Biochemist: What surface does this minibinder cover on its target, the DUF306 domain-containing protein from Cyclobacteriaceae?

Here is the target: MKSLQSIPTFVFLCLFLFSACSSEPIQLSDYDWKVTQLAGSNAPKAKLESLTLEFKEGQEIGGFAGCNEFRGGATYNQQQIKFSTLYTNNQSCEDAALERIYLKNLESSVNYIYNANKLVMQDQSGNILVELEKL

And here is the 76-residue starting binder: QNQNQNLSGGEQEEERRLRRQFSQMYYAQKTQEWEEEMRQQGGGQPTMEQFQRQKKTARQNFEPRFQRYLREYRAQ

This is the structural model for those sequences.
């Protein structure tokens, strides 16, 4: 006769029912992101994973592009994303070519899909430009 | 104070939704306007510091602009 079941189970079940009905889409700004694949690059995985994307207040984004930090604007809904021009301090380094590819691919993105823990950015034709995962 | 919270439950959720929608439009517009102004002035590509300064100004002006938008939305 351990009947704590009737009250806490009922309240617990009601809370589950309210919570279980939510199927909210991913909120990109809830996470920081690292690159896992990059169209036009054969850089090693470890090098790609140093490239980041962070969503900040006021539709600002930033991260590390390989040689420089970068900043820009981005607007997005549940399916589309559009980056503004991306700005750096233009320091050159060994990874300058990788940096140019990454920033160009971000600026060319028009759609995104989040599936199986991968954020996939696509161009107008649906080609994969950047794959990222949560940090 | 409790009356405001009770009566504004649905209004708080509506305001959060409108704020997100307005934020997208507002910041996109401010960045586009700033980029056009920089292009018309010439002098090369804007710097990251110049970009960050315009974002700071846009953030500082956000709330007054949103409150005007919200009043106009609710007056319709």
């Amino acid at each position: 006769m351990k009947s704590l079941q009737s009250i806490p189970t009922f309240v617990f079940l009601c809370l589950f029912l309210f919570s279980a009905c939510s199927s909210e889409p991913i909120q990109l700004s809830d996470y920081d992101w690292k690159v896992t694949q990059l169209a036009g690059s054969n850089a090693p995985k470890a090098k790609l994973e140093s490239l980041t994307l962070e969503f900040k207040e006021g539709q600002e984004i930033g991260g590390f592009a390989g040689c420089n930090e970068f900043r820009g604007g981005a607007t997005y809904n549940q399916q589309q994303i559009k980056f503004s021009t991306l700005y750096t301090n233009n320091q050159s380094c060994e990874d300058a070519a990788l940096e140019r590819i990454y920033l160009k691919n971000l600026e060319s993105s028009v759609n995104y899909i989040y599936n199986a823990n991968k954020l996939v950015m696509q161009d107008q034709s649906g080609n994969i430009l950047v794959e990222l995962e949560k940090l | 104070q409790n009356q405001n919270q009770n009566l504004s439950g649905g209004e708080q959720e509506e305001e959060r939704r409108l704020r997100r929608q307005f934020s997208q439009m507002y910041y996109a517009q401010k960045t586009q306007e700033w980029e056009e102004e920089m292009r018309q002035q010439g002098g090369g590509q804007p710097t990251m510091e110049q970009f960050q300064r315009q974002k700071k100004t846009a953030r500082q002006n956000f709330e007054p602009r949103f409150q005007r938008y919200l009043r106009e939305y609710r007056a319709q």

Structural biologist: It lays two helices across several strands and their neighboring loops. The first helix runs past target Tyr76, Thr75 and Gln59, the second meets Glu60 and Arg71, and both converge on target Tyr87. All structures and binding effects here are computed estimates, untested by experiment.

Biochemist: With the starting binder as the parent sequence, how does W34F/E35H/K55M fare?

Structural biologist: It scores far below the parent. Binder Trp34 originally rests against target Tyr87, Glu35 hydrogen-bonds to that tyrosine, and binder Lys55 bonds to the backbone of target Gly58. The mutant has no reliable placement. Disturbing both tyrosine contacts may be costly, but the changes cannot be judged separately.

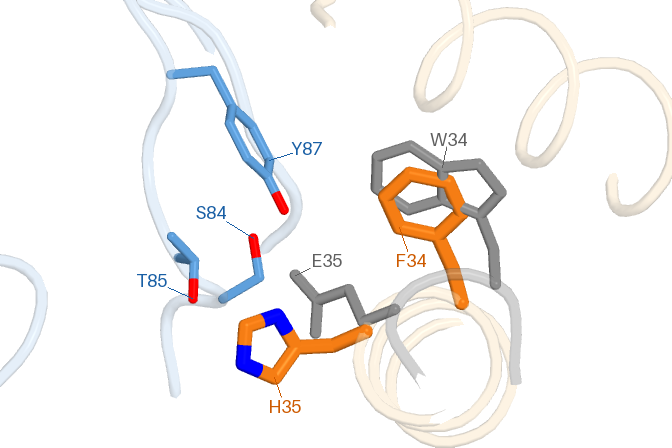
Binder changes E35H/W34F are shown with old side chains gray, new ones orange, and target Ser84, Thr85 and Tyr87 blue. In every panel, a dashed line is a polar contact in that particular model; the text counts only contacts that most of the models share.

Biochemist: What about T31I/Q45M/F51E?

Structural biologist: The calculation strongly disfavors it and settles on no clear pose. Binder Thr31 and Gln45 only graze the target in the parent, whereas Phe51, in the second helix, lies against target Arg71, Gly72 and Tyr87. I suspect F51E most, since it puts a charge where a nonpolar ring covered the strand.

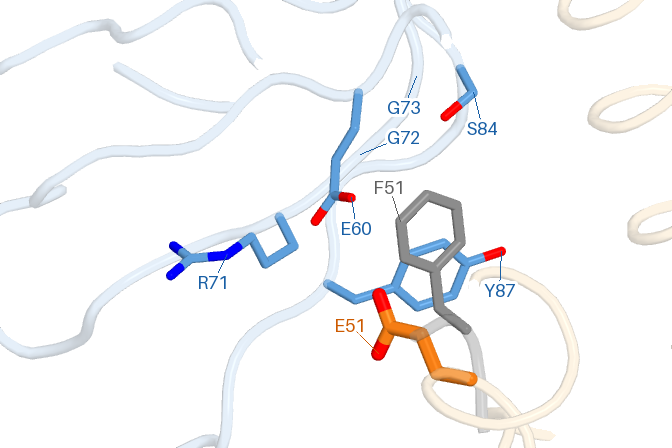
F51E is overlaid on the parent's pose near target Arg71, Gly72 and Tyr87.

Biochemist: And Q45I/M48F/F51Y?

Structural biologist: That mutant is far inferior by the score, with an uncertain position on the target. Binder Met48 normally fits among target Phe70, Arg71, Tyr87 and Thr88. A rigid ring may not follow that contour as methionine does, and the hydroxyl added at binder position 51 may lack room or a partner.

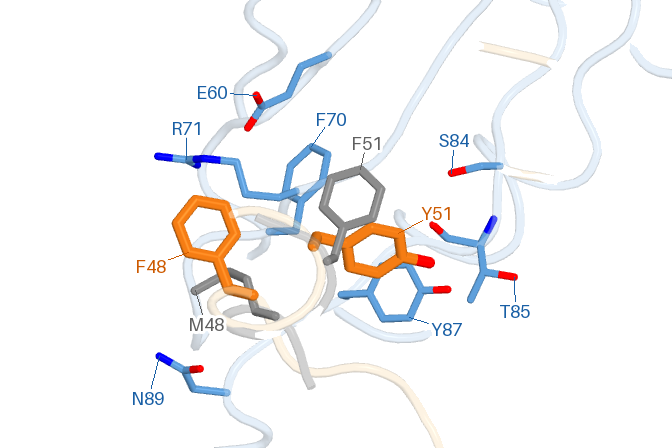
F51Y/M48F is overlaid on the parent's pose beside target Phe70, Arg71 and Tyr87.

Biochemist: How does Q24G/Y27F/K55E compare?

Structural biologist: It falls far below the parent, and no dependable complex emerges. Glycine removes the binder side chain that touches target Thr75 and bonds to the Tyr76 backbone. Binder Tyr27, against target Gly58 and Gln59, loses its hydroxyl, while K55E brings a negative charge near target Glu60. Any of these could contribute.

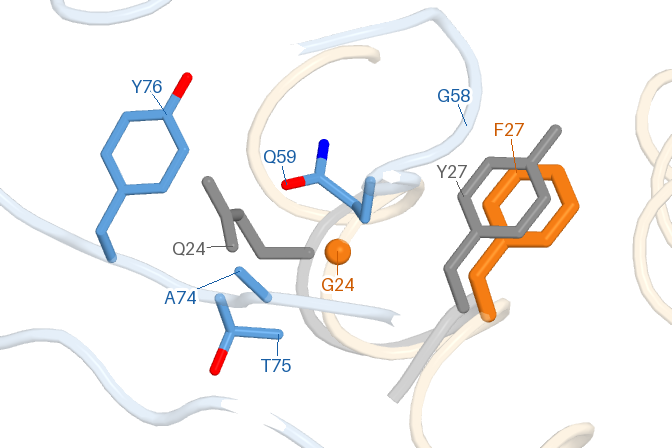
Q24G/Y27F is placed on the parent's pose with target Gly58, Gln59, Thr75 and Tyr76.

Biochemist: What happens with Q24N/T31I/K55M?

Structural biologist: It scores above the parent and becomes the new parent sequence. Where binder Thr31 only brushed target Ser84, Ile31 sits against target Gln59 and Gly73, plausibly filling space with nonpolar bulk. Binder Asn24 hydrogen-bonds to target Gln59 instead of Tyr76. Binder Met55 gives up lysine's backbone bond but still touches target Glu60. Meanwhile, binder Trp34 takes over from Glu35 in hydrogen-bonding to target Tyr87. The gain belongs to the combination, though it shows that T31I and K55M can be accommodated.

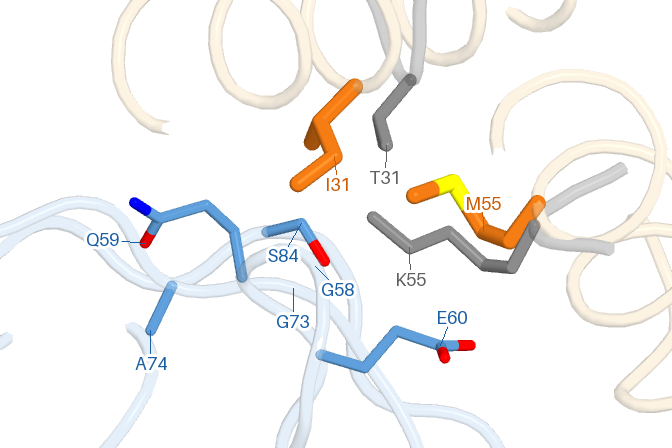
K55M/T31I appears with target Gln59, Glu60, Gly73 and Ser84.

Biochemist: On that parent, what does A28I/E49K/F51S do?

Structural biologist: It is heavily disfavored, and its placement is unreliable. Serine cannot cover target Gly72 and Tyr87 as binder Phe51 does, and isoleucine may crowd the spot where binder Ala28 meets target Thr75. Binder Glu49 has no persistent contact to lose in this parent.

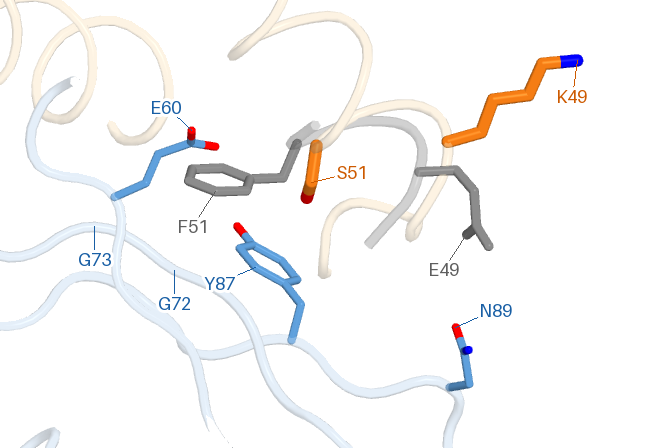
F51S/E49K is laid onto the parent's pose near target Gly72, Tyr87 and Asn89.

Biochemist: And E35L/M48L/Q52K?

Structural biologist: It scores much lower than the parent, without a well-defined pose. Leucine cannot make binder Glu35's hydrogen bond to target Thr85, and its branched shape may fit poorly in binder Met48's place beside target Phe70 and Thr88. Binder Gln52 only skims target Arg71, but a lysine there could repel it.

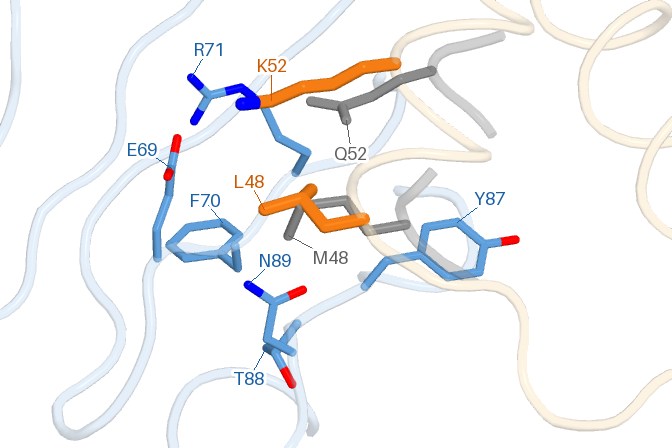
M48L/Q52K is shown with target Phe70, Arg71, Tyr87 and Thr88.

Biochemist: How about W34F/Q60E?

Structural biologist: It is inferior by the score, though the drop is less severe. Binder Phe34 still leans on target Tyr87 but lacks the ring NH that lets tryptophan hydrogen-bond. Binder Glu35 and Met55 also lose their packing against target Ser84 and Glu60, respectively. Binder position 60 makes no lasting contact either way, so W34F is the likelier cause.

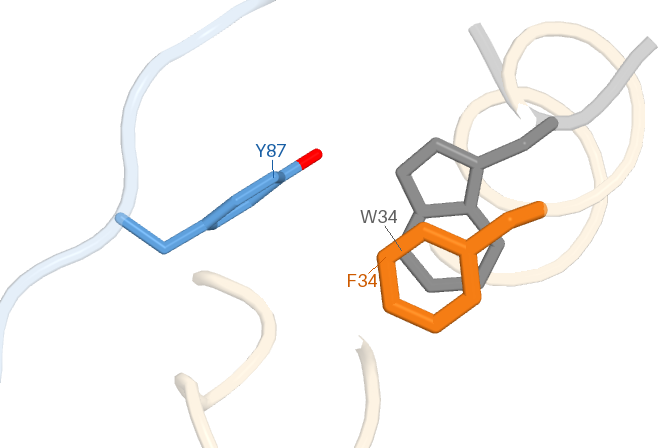
W34F is shown beside target Tyr87.

Biochemist: What comes of A28N/I31L/M48Y?

Structural biologist: The calculation disfavors it by a wide margin and cannot place it with confidence. Three packing sites change together: binder Ala28 against target Thr75, Ile31 against target Gln59 and Gly73, and Met48 beside target Phe70. Tyrosine may suit methionine's niche poorly, but that effect is not isolated.

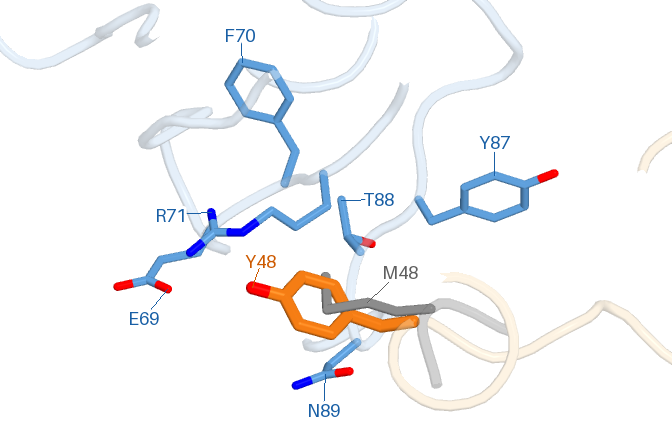
M48Y appears among target Phe70, Arg71, Tyr87 and Thr88.

Biochemist: And Q45M/Q54M?

Structural biologist: This mutant is favored, and both changes are carried forward. In the binder's connecting loop, Gln45 had no consistent contact, whereas Met45 lies against target Thr85 and Tyr87. A flexible, nonpolar chain beside that ring is a plausible source of the gain. Binder position 54 stays off the interface, although an indirect effect is possible.

Other contacts shift too. Binder Ser23 bonds to target Gln59, Asn24 reaches target Thr75, and Ile31 leaves target Gly73. The hydrogen bond to target Tyr87 passes from binder Trp34 back to Glu35.

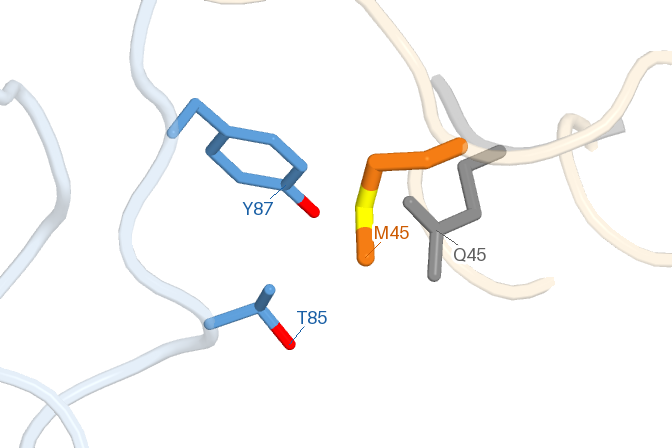
Q45M is shown with target Thr85 and Tyr87.

Biochemist: Where does L7M/R20H/R68E land?

Structural biologist: It is superior by the score and becomes the parent sequence. Binder Arg20, in the first helix, had no stable partner, but His20 rests against target Tyr76 and hydrogen-bonds to its backbone. A compact ring with polar nitrogens suits both jobs. Binder Arg59 also gains contact with target Gly58, while binder Glu35 loses a bond to the backbone of target Thr85. Binder positions 7 and 68 show no regular contact before or after, so R20H is the probable, unproven contributor.

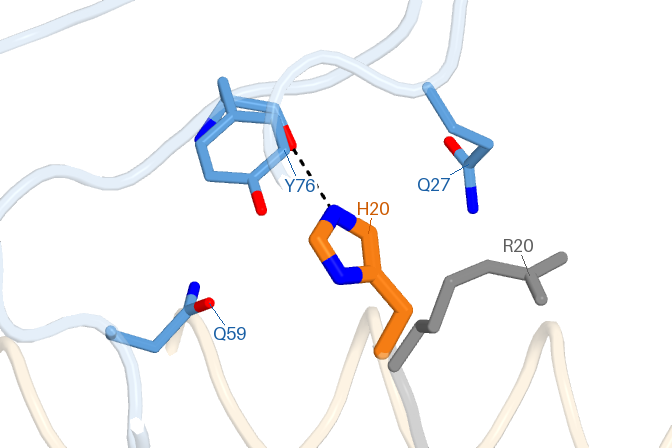
R20H appears with target Gln27, Gln59 and Tyr76.

Biochemist: From there, what does Y27F/E35R/M55R give?

Structural biologist: It scores far below the parent, with no trustworthy pose. Binder Glu35 hydrogen-bonds to target Thr85 and Tyr87, and arginine, a longer side chain and a donor, probably cannot take its role. An arginine replacing binder Met55 might seem suited to target Glu60, but any attraction fails to rescue this combination.

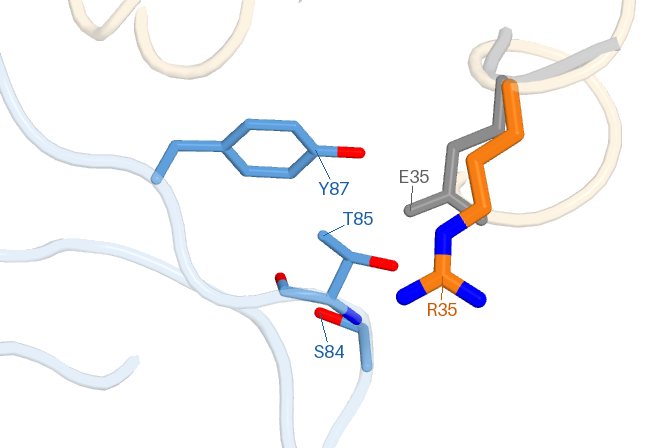
E35R is superimposed on the parent's pose near target Ser84, Thr85 and Tyr87.

Biochemist: What about S23V/N24D/F51D?

Structural biologist: It is strongly disfavored, and the complex is poorly defined. Binder Ser23 and Asn24 both meet target Gln59, and N24D removes an amide that also bonds to the target's Tyr76 backbone. F51D swaps a broad ring for a short acid near target Glu60, probably adding repulsion to lost packing.

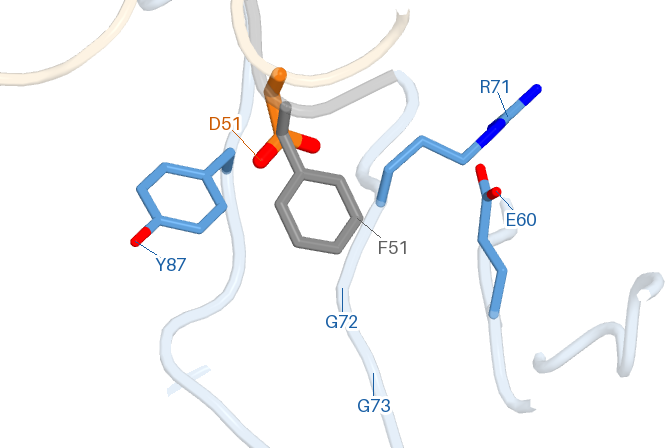
F51D is overlaid on the parent's pose with target Glu60, Arg71, Gly72 and Tyr87.

Biochemist: How does Y27N/R59I do?

Structural biologist: It is greatly inferior by the score and has no convincing placement. Binder Arg59 forms salt bridges with target Glu57 and Glu60, which isoleucine cannot do. Asparagine also offers less surface than binder Tyr27 for covering target Gly58 and Gln59. Either loss could matter.

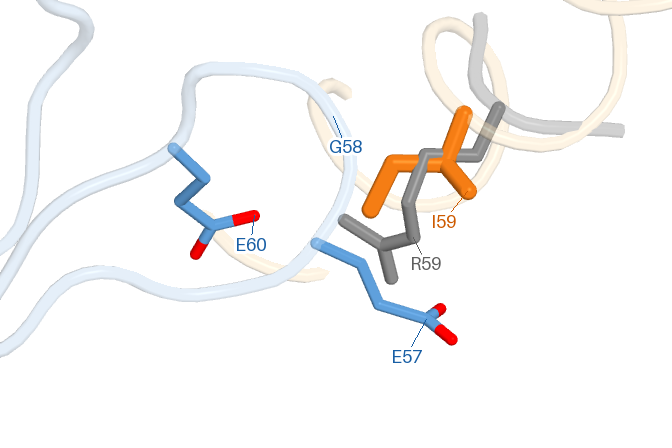
R59I is laid onto the parent's pose beside target Glu57, Gly58 and Glu60.

Biochemist: And H20Y/F51V/Q52Y?

Structural biologist: The score drops far below the parent's, and the pose is uncertain. Valine is probably too small to span target Glu60, Arg71, Gly72 and Tyr87 like binder Phe51. The new tyrosines also add bulk where binder His20 meets target Tyr76 and binder Gln52 meets target Arg71.

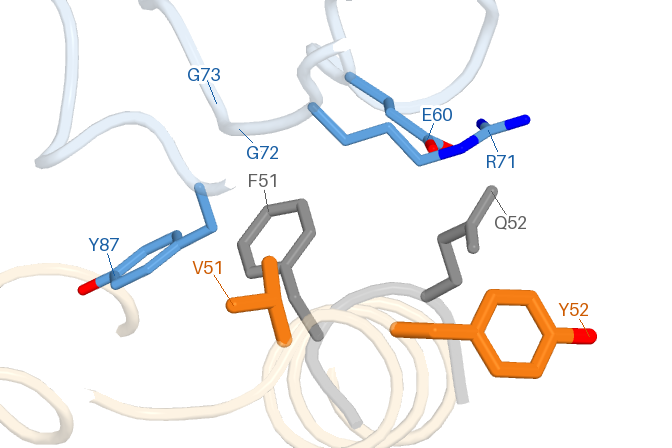
F51V/Q52Y is shown with target Glu60, Arg71, Gly72 and Tyr87.

Biochemist: What is the result for H20L/E35F/F51Y?

Structural biologist: The calculation sharply disfavors it and finds no reliable arrangement. Leucine and phenylalanine cannot supply the side-chain hydrogen bonds from binder His20 to target Tyr76, or from binder Glu35 to target Thr85 and Tyr87. With those losses alongside it, the cost of F51Y remains unclear.

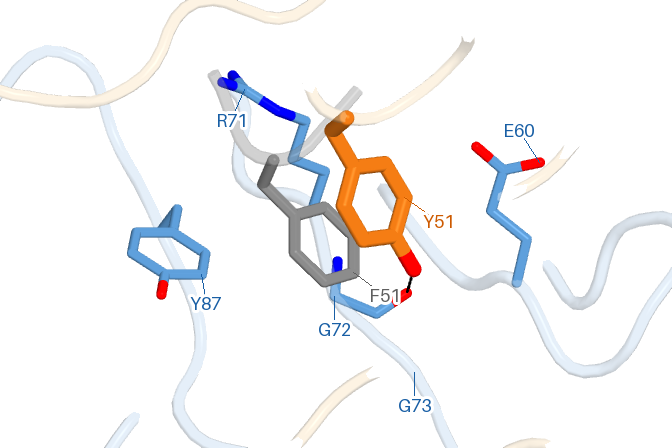
F51Y appears beside target Glu60, Arg71, Gly72 and Tyr87.

Biochemist: Which design is best overall?

Structural biologist: The one combining Q24N/T31I/K55M, Q45M/Q54M and L7M/R20H/R68E. It scores far above the start, and its interface is predicted with confidence.

Its sequence is: QNQNQNMSGGEQEEERRLRHQFSNMYYAQKIQEWEEEMRQQGGGMPTMEQFQRMMKTARQNFEPRFQEYLREYRAQ

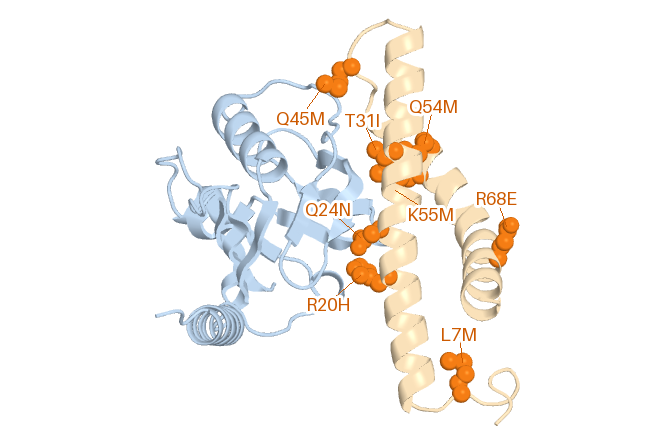
The whole final complex shows the target in pale blue and the binder in pale orange, with side chains that differ from the start as orange spheres.

Biochemist: So what does this target want from a binder?

Structural biologist: The predictions favor a largely nonpolar cluster around target Tyr87, made of binder Trp34, Met45, Pro46, Met48 and Phe51. Within it, they prefer a flexible methionine at 48 and a plain aromatic ring at 51, over target Gly72. Nearby, they favor binder Tyr27 against target Gly58 and Gln59, with nonpolar side chains at 31 and 55.

Specific polar contacts complete the modeled interface. Binder Glu35 bonds to target Thr85 and Tyr87, binder His20 and Asn24 to the target's Tyr76 backbone, and binder Arg59 pairs with target Glu57 and Glu60.

The predictions argue against replacing binder Phe51, Met48 or Glu35, since every mutant doing so scores far lower, although always with other changes present. They also disfavor combinations that shrink binder Trp34 or remove Tyr27 or Arg59. Each favored mutant keeps these residues and brings a previously little-used position into contact with the target.